The target is general secretion pathway protein M from Pseudomonas.

Target sequence: MRYLQEHAPQVRALQGKPQISIDSAALQGLITGSAAGQSLSIERLDNQSDGGLQVSLQPTDFARLLRWLISLVEQGVRVEEARLKRAEKGLVSTRLLLRNS

Starting nanobody, numbered sequentially along its chain: QVQLVESGGGVVQPGRSLRLSCAASGSNFRIASMGWYRQAPGKQRELVASITVSSGSTNYADSVKGRFTISRDNSKNTMYLQMNSLKPEDTAVYYCYALAYYESPDYYEVDGDYWGQGTQVTVSS

The predicted pose of the binder on its target:
């Protein structure tokens, strides 16, 4: 789904939804540090022009990936898009689009 | 699409209890986790409690440990927050959230961070 013309966090706050704010540099550090803590191997990180972060992971276990995403949401990361393609041996290839909320 | 509906908020005296409910509805989704956030006036939203569906693992903010209990009824896609020994500092709008996904033969699609509209909890001093 990512197509990421989604709004800045300020627009979401004006809509009355809960807001947790993390700047762009903090987002990348959070992603890299937390992925390492969950034994996930980041294949690619690309900053988007609209402030999102595109992340690709080396193939990994689906349950492990979900635990990581849950932890990110708990820390205020918004998951705008996640496509997890089934690969061999029950692993998933992962492409994510993450954003500060 | 997943819709989350909260209920159970209200105005109570300090030391009393409330029980919040959050029902998830929609078609063709599975929930990876659910939880509660709160936001007091002038403050940032904070995690209160969460539950991971597959394992039943829970996580609590330090300020509510021992007082609040999150639970889930698997048969109803409904999550509860039992809030005991309420304090004025617990006054906030409480939001339910869910991380949901869709499964198909070739893909899992994580379908975002769904949020309820919020329910007000007020603990009068």
């Amino acid at each position: 789904m990512r197509y990421l013309q989604e709004h800045a966090p300020q627009v979401r706050a004006l809509q009355g939804k809960p807001q947790i704010s993390i700047d762009s540099a903090a987002l990348q550090g959070l992603i890299t540090g937390s992925a390492a803590g969950q034994s996930l191997s980041i294949e690619r990180l690309d900053n988007q022009s609209d402030g999102g972060l595109q992340v690709s992971l080396q193939p990994t276990d689906f349950a492990r990936l979900l635990r990581w995403l849950i932890s990110l949401v708990e820390q205020g990361v918004r998951v705008e898009e996640a496509r997890l393609k089934r690969a061999e041996k029950g692993l998933v290839s992962t492409r994510l689009l993450l954003r500060n909320s | 699409q997943v819709q989350l509906v909260e209920s159970g908020g209200g105005v109570v005296q300090p030391g009393r209890s409330l029980r919040l409910s959050c029902a998830a509805s929609g078609s063709n989704f599975r929930i990876a986790s659910m939880g509660w956030y709160r936001q007091a006036p002038g403050k940032q939203r904070e995690l209160v409690a969460s539950i991971t569906v597959s394992s039943g693992s829970t996580n609590y903010a330090d300020s509510v440990k021992g007082r609040f209990t999150i639970s889930r009824d698997n048969s109803k896609n409904t999550m509860y927050l039992q809030m005991n020994s309420l304090k004025p500092e617990d006054t906030a709008v409480y939001y339910c959230y869910a991380l949901a996904y869709y499964e198909s033969p070739d893909y899992y699609e994580v379908d975002g961070d769904y949020w309820g509209q919020g329910t007000q909890v007020t603990v009068s001093s």

Every structure and outcome here reflects how a prediction model sees the interface, and none comes from a laboratory measurement.

The first candidate carries L99F, Y108W, E109D and V110Y, and in silico it falls far below the starting design, which serves as the baseline. All four mutations lie in the binder's CDR3. In the baseline, L99 rests on the target's helical L69 and I70, Y108 lies against target F62, L84, R86 and V92, E109 forms a salt bridge with target R83, and V110 meets target L69 and A82. Enlarging three packed side chains at once may overcrowd the interface, but the candidate has no reliable pose in which to check this.

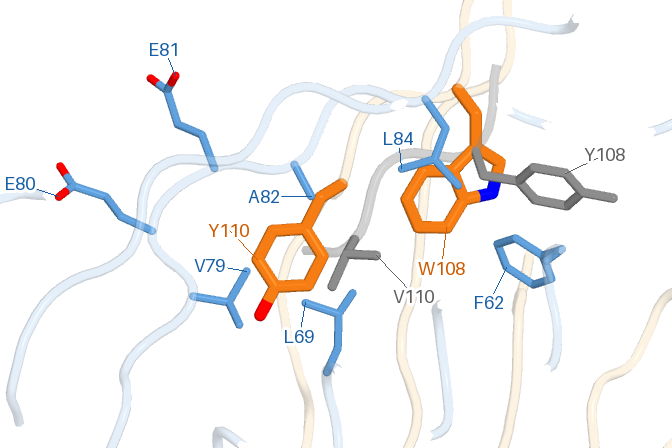
Binder mutations Y108W and V110Y are shown near target F62, L69, A82 and L84, with old side chains in gray, new ones in orange and target residues in blue. Dashes in these pictures mark polar contacts in a single prediction; the text counts only contacts that most of the models share.

With A32L, S50R, Y107E and D113L, computed binding drops sharply. The binder's A32 in CDR1 ordinarily touches target L66, and S50 in CDR2 hydrogen-bonds to target E74. In CDR3, Y107 lies along target R83 and K85, and D113 against target R78. Arginine near E74 and glutamate near two basic residues look complementary on paper, yet no dependable complex emerges. Matching charges may count for little if the new shapes do not fit.

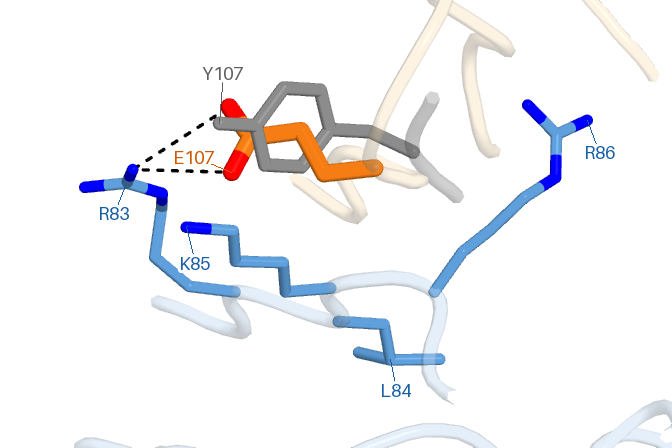
Binder mutation Y107E is shown beside target R83, L84, K85 and R86.

P105A, in CDR3, leaves computed binding about level, and the baseline is kept. The binder's proline hydrogen-bonds to target R86 through its backbone, and alanine does the same, which suggests the ring is dispensable. The pose shifts: binder D113 gains a backbone hydrogen bond with target V79, while framework residues Y37 and R45 lose contact with target I20 and P18, respectively.

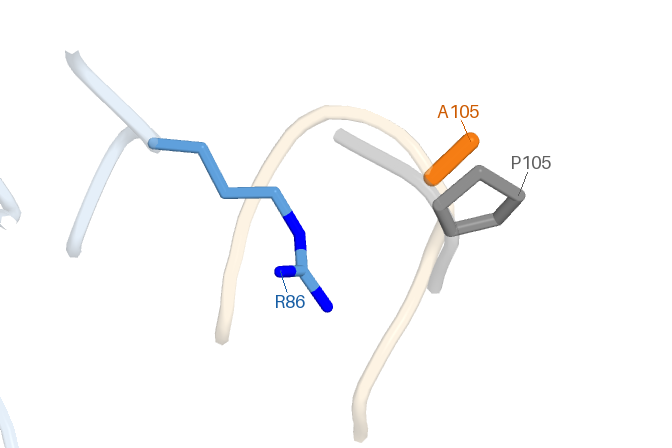
Binder mutation P105A appears beside target R86, with the old binder laid onto the new pose.

A candidate combining E103D, Y107F, Y108K and D113G underperforms the baseline in silico. Shortening the binder's E103 is accompanied by loss of its salt bridge to target R86. Lysine at 108 only grazes target L84 and K85, where tyrosine had both packed broadly and paired its backbone with L84. Binder F107 and G113 make only glancing contacts. The shifted pose adds hydrogen bonds to target E74 but brings binder R45 near the like charge of target R78. A general loosening of CDR3 is the likely cause, though no single mutation can be blamed.

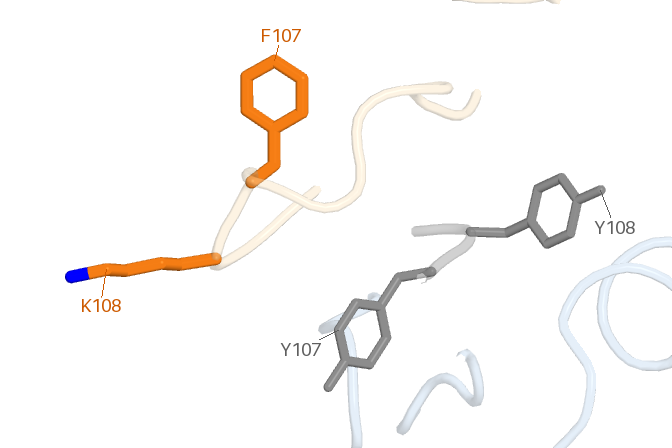
Binder mutations Y108K and Y107F are shown with the old binder laid onto the new pose.

V110I outperforms the baseline in silico. Valine at this CDR3 position sits against target L69 and A82. Isoleucine, larger by one carbon, contacts target V79 and A82 and preserves the backbone hydrogen bond with A82. Nearby, binder L99 also reaches target V79, and binder G112 gains a backbone pairing with target E80, although framework W115 leaves target P18. A modestly larger side chain that is still branched and suited to a strand seems to seat the loop better. This candidate becomes the baseline.

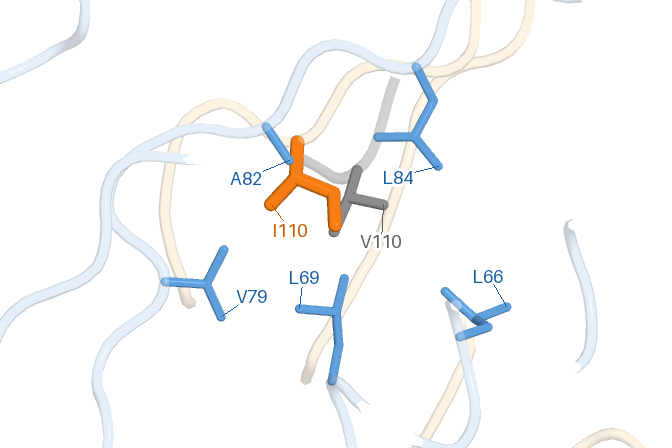
Binder mutation V110I is shown among target L66, L69, V79, A82 and L84.

Computed binding goes down with G112N. The binder's glycine pairs backbone to backbone with target E80, whereas asparagine merely leans on that residue. The pose moves, and binder I110 loses target V79. Glycine can adopt backbone angles that are costly for most residues, and that freedom, or simply its small size, may let this part of CDR3 lie close to the target.

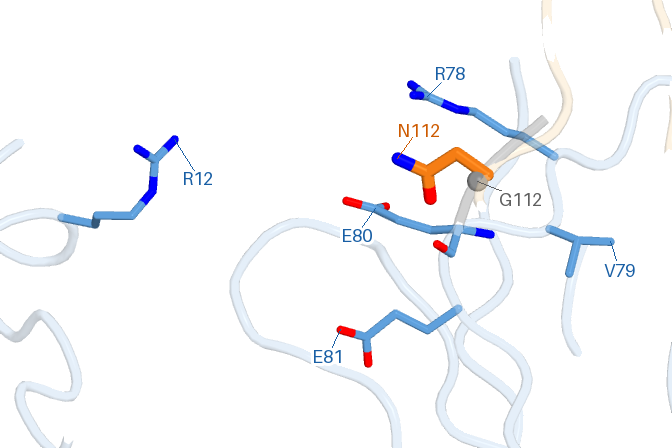
Binder mutation G112N is shown near target R78, V79, E80 and E81.

Together, N28E, N59K, Y108M and D113Y underperform by a wide margin in silico. Binder N28 in CDR1 has no stable partner in the baseline, but N59 in CDR2 hydrogen-bonds to target E74, D113 pairs its backbone with target V79, and Y108 covers the patch around target F62. Methionine is hydrophobic but lacks tyrosine's flat ring and hydroxyl. That loss could matter, although the complex is too uncertain to separate the four effects.

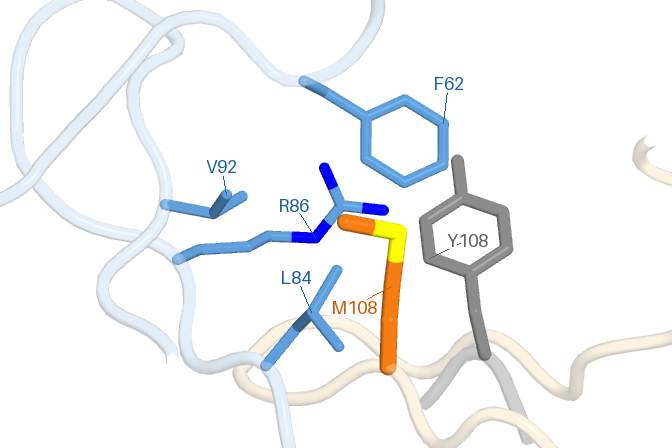
Binder mutation Y108M is shown with target F62, L84, R86 and V92.

P105A, now tested alongside I110, makes no appreciable difference to computed binding. The pose again shifts while the backbone hydrogen bond to target R86 survives, as might be expected of a contact that needs no side chain. The baseline retains proline.

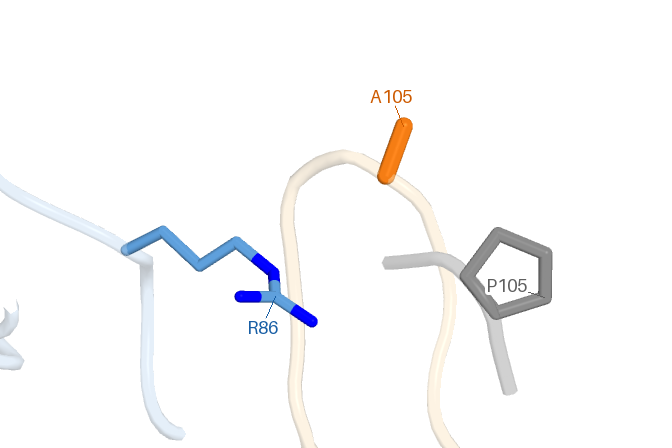
Binder mutation P105A is shown next to target R86.

Y101P sends computed binding steeply down. In the baseline, this CDR3 tyrosine lies against F62 and L66 on the target's helix, and with proline the binder can no longer be placed with confidence. Proline removes the aromatic surface, restricts the backbone and eliminates its amide hydrogen. The effect belongs to this one mutation, but it could arise from lost packing, a distorted loop or both.

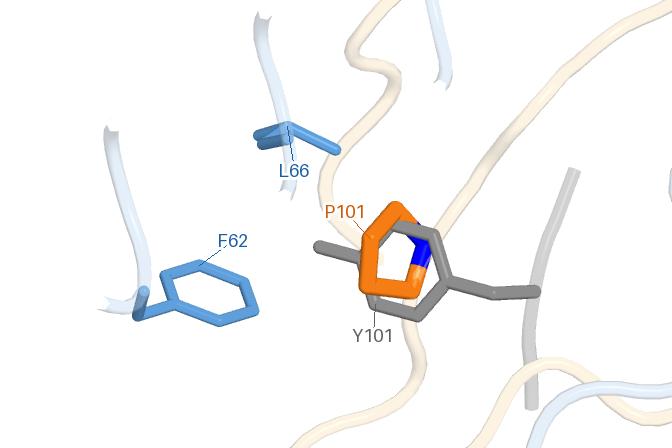
Binder mutation Y101P is shown against target F62 and L66.

The candidate bearing N28W, T52Y, L99V and D106E greatly underperforms in silico. Binder L99 spans target L69, I70 and V79, while the shorter valine contacts I70 and V73. Tyrosine at 52 in CDR2 presses on target R67 and I70, where threonine only brushed I70. Binder W28 finds no lasting partner, and E106 keeps the backbone pairing with target R86. As the pose shifts, binder Y37 gains contacts with target E74, but I110 loses target V79 and G112 loses its bond to target E80. New contacts on the helix may thus come at the expense of the CDR3 fit.

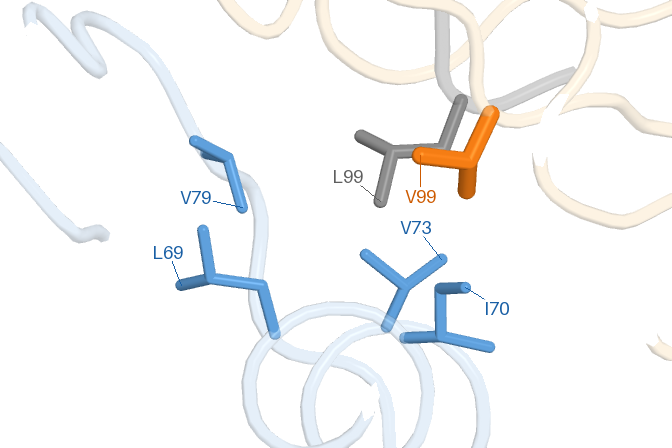
Binder mutation L99V is shown among target L69, I70, V73 and V79.

E109D performs on a par with the baseline in silico and is not carried forward. In the current baseline, this CDR3 glutamate only skims target A82, whereas aspartate forms a salt bridge with target R83. The new pair brings no evident gain, perhaps because surface charges give up favorable interactions with water in order to meet.

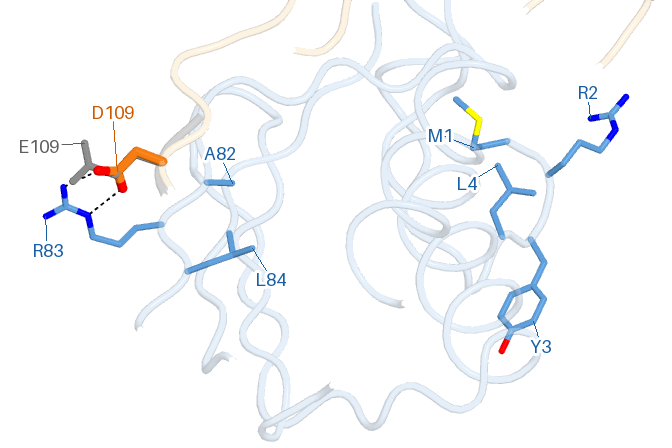
Binder mutation E109D is shown with target A82, R83 and L84 and the target's N-terminal residues.

Computed binding falls a long way with Y101L, S104K, Y107W and Y108E. These CDR3 mutations replace the tyrosines that cover target F62 and L66, R83 and K85, and the patch around L84 and V92. They also put a lysine where the binder's backbone hydrogen-bonds to the positively charged target R86. No trustworthy pose results. Glutamate on a largely nonpolar patch and lysine near arginine are both plausible liabilities, but neither is tested alone.

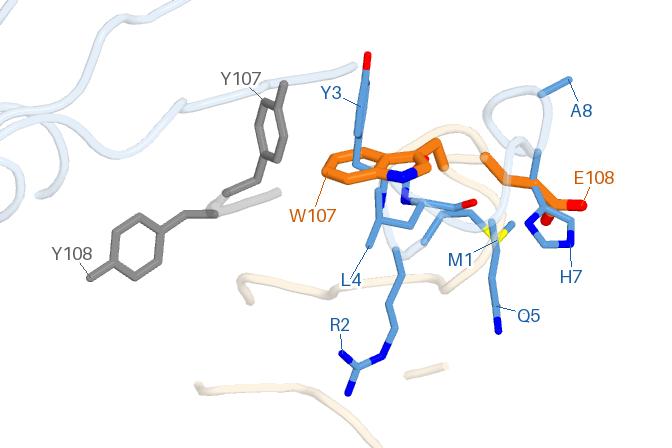
Binder mutations Y108E and Y107W are laid onto the earlier design's pose, near N-terminal target residues including M1, R2, Y3 and L4.

S50G, L99F, Y108F and G112I yield a candidate that underperforms heavily in silico. Glycine at binder position 50 has no hydroxyl to offer target E74, and that contact disappears. Binder F108 keeps tyrosine's packing and backbone pairing but loses the hydrogen bond to target R86. F99 spreads along the target helix from L66 to V73 and leaves V79, which binder I112 now touches in place of pairing with target E80. In the altered pose, binder I110 and Y37 also lose hydrogen bonds to target A82 and V73, respectively. Added hydrophobic bulk apparently cannot make up for the lost polar contacts.

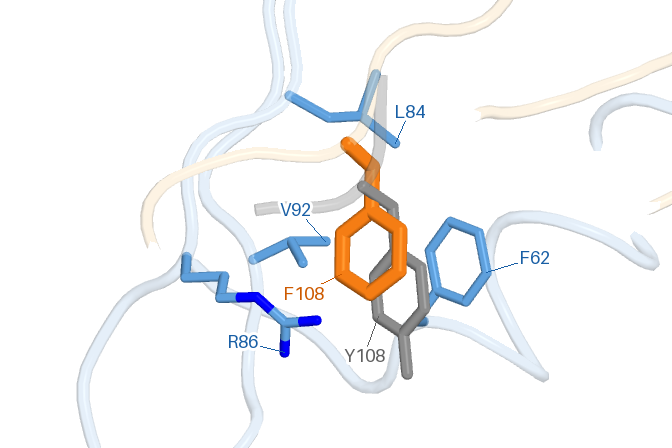
Binder mutation Y108F is shown with target F62, L84, R86 and V92, with the old binder laid onto the new pose.

Y97V lowers computed binding. The tyrosine at the base of CDR3 reaches target V73, while valine makes no persistent contact. Binder I110 also loses target V79, and the backbone bond between binder G112 and target E80 disappears. The large ring may both cover the helix and support the returning side of the loop.

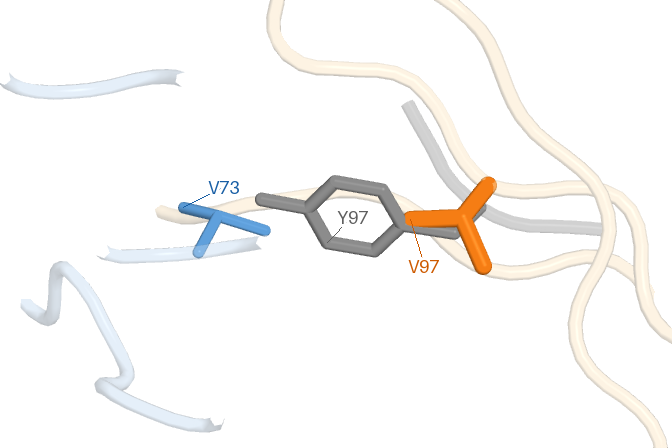
Binder mutation Y97V is shown beside target V73.

Y102W underperforms the baseline in silico. Neither residue at this CDR3 position holds a steady contact with the target, so direct contacts do not explain the result. Elsewhere, binder I110 moves from target V79 to L84, Y108 stops packing against L84, and G112 loses its bond to target E80. The larger ring may act indirectly, through the shape of the loop.

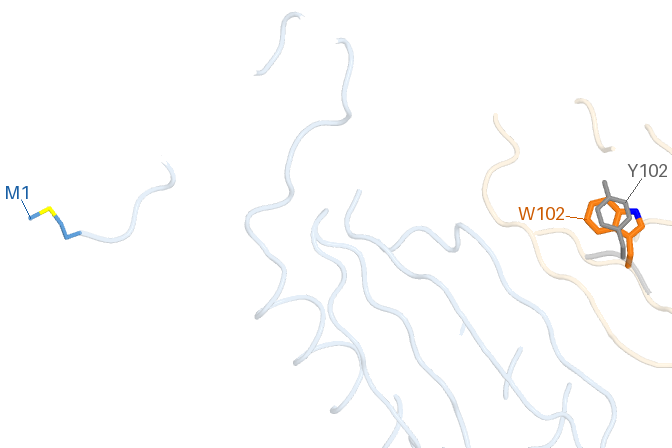
Binder mutation Y102W is shown near target M1.

With D106E, E109D, D111N and D113V, computed binding goes up. Within CDR3, E106 preserves the backbone pairing with target R86, D109 forms a salt bridge with target R83, and N111 lightly touches target E81 instead of E80. V113 exchanges a backbone bond with target V79 for nonpolar contact with target V73. The pose adjusts so that binder Y37 hydrogen-bonds to the backbone of target G76 and T52 settles on target I70. In return, binder L99 leaves target V79, P105 loses its bond to target R86, and Y108 no longer packs against target L84.

Since E109D alone was neutral, the gain probably involves the other mutations or their combination. Valine suits the hydrophobic helix face, and shedding two negative charges near target E80 and E81 may help, but neither effect is isolated. All four mutations pass into the new baseline.

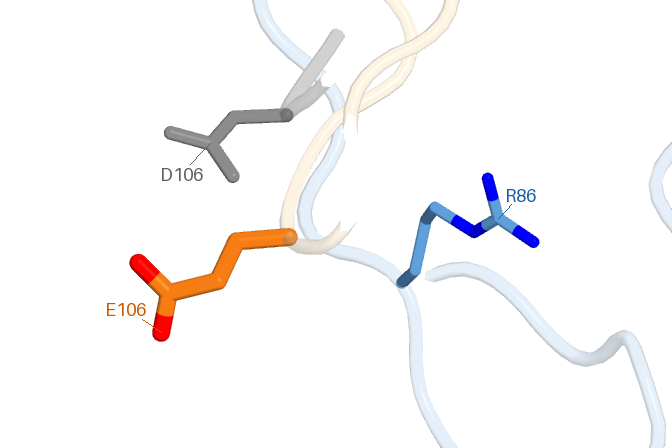
Binder mutation D106E is shown beside target R86.

E106Q leaves computed binding essentially unchanged, so glutamate stays. Both residues pair with target R86 through the backbone. Although that partner is an arginine, a negative charge at this CDR3 position appears to contribute little.

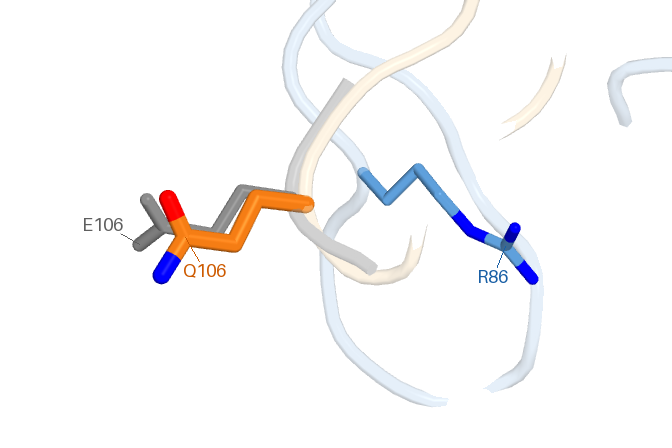
Binder mutation E106Q is shown with target R86.

A candidate with S33R, T52A, Y107F and Y108P underperforms severely in silico. In the baseline, binder S33 in CDR1 and T52 in CDR2 both sit against target I70, Y107 lies over target R83 and K85, and Y108 pairs its backbone with target L84. Proline at 108 has neither an aromatic ring nor an amide hydrogen for strand pairing, and arginine may be too large for position 33. These remain inferences, because the prediction settles on no credible pose.

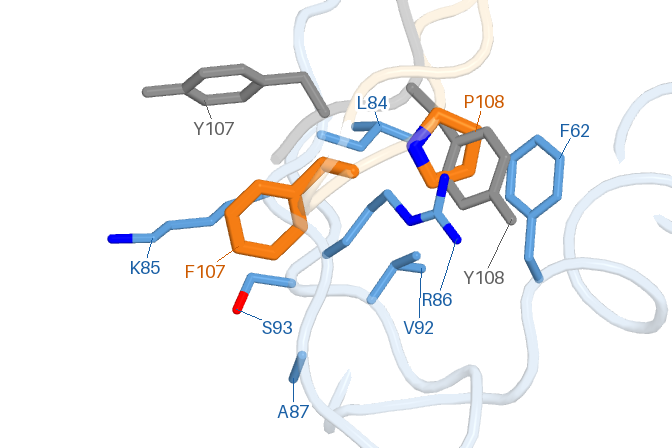
Binder mutations Y108P and Y107F are laid onto the earlier design's pose, near target F62, L84, K85, R86 and V92.

The best design overall carries D106E, E109D, V110I, D111N and D113V. It far outperforms the starting nanobody in silico, and its interface is predicted with confidence.

Final sequence: QVQLVESGGGVVQPGRSLRLSCAASGSNFRIASMGWYRQAPGKQRELVASITVSSGSTNYADSVKGRFTISRDNSKNTMYLQMNSLKPEDTAVYYCYALAYYESPEYYDINGVYWGQGTQVTVSS

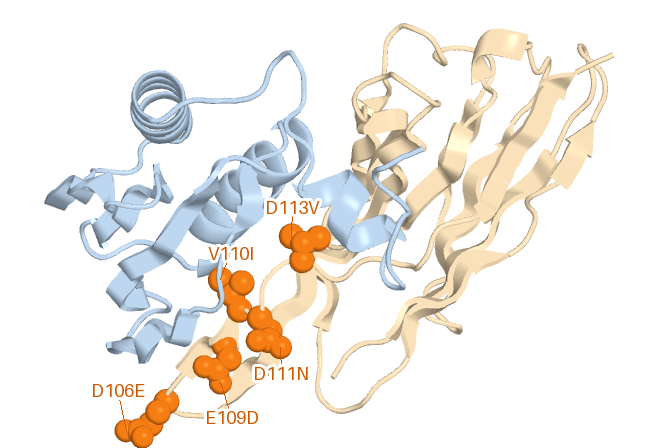
The whole final complex is shown with the target in pale blue, the binder in pale orange and the side chains that differ from the start as orange spheres.

The predictions favor a binder that covers the target's helix from F62 to E74 while laying CDR3 along the strand from A82 to R86. On the helix, the favored design uses aromatic Y97 and Y101, aliphatic L99 and V113, and small residues at 32, 33 and 52. Its polar Y37, S50 and N59 supply hydrogen bonds around target E74. Along the strand, binder positions 106, 108 and 110 pair through their backbones, acidic residues at 103 and 109 meet target R86 and R83, and Y107 lies over target R83 and K85.

Single mutations give the clearest evidence, favoring isoleucine at binder position 110, tyrosine at 97 and 101, and glycine at 112. Tyrosine at 108 also looks worth keeping, since every candidate that replaces it underperforms, though always with other mutations present. Positions 105, 106 and 109 tolerate the modest changes tried. The predictions disfavor proline in place of the contacting tyrosines, tryptophan at 102, and several bulky replacements at once, especially where new side-chain contacts come at the cost of backbone pairing with the target's strand.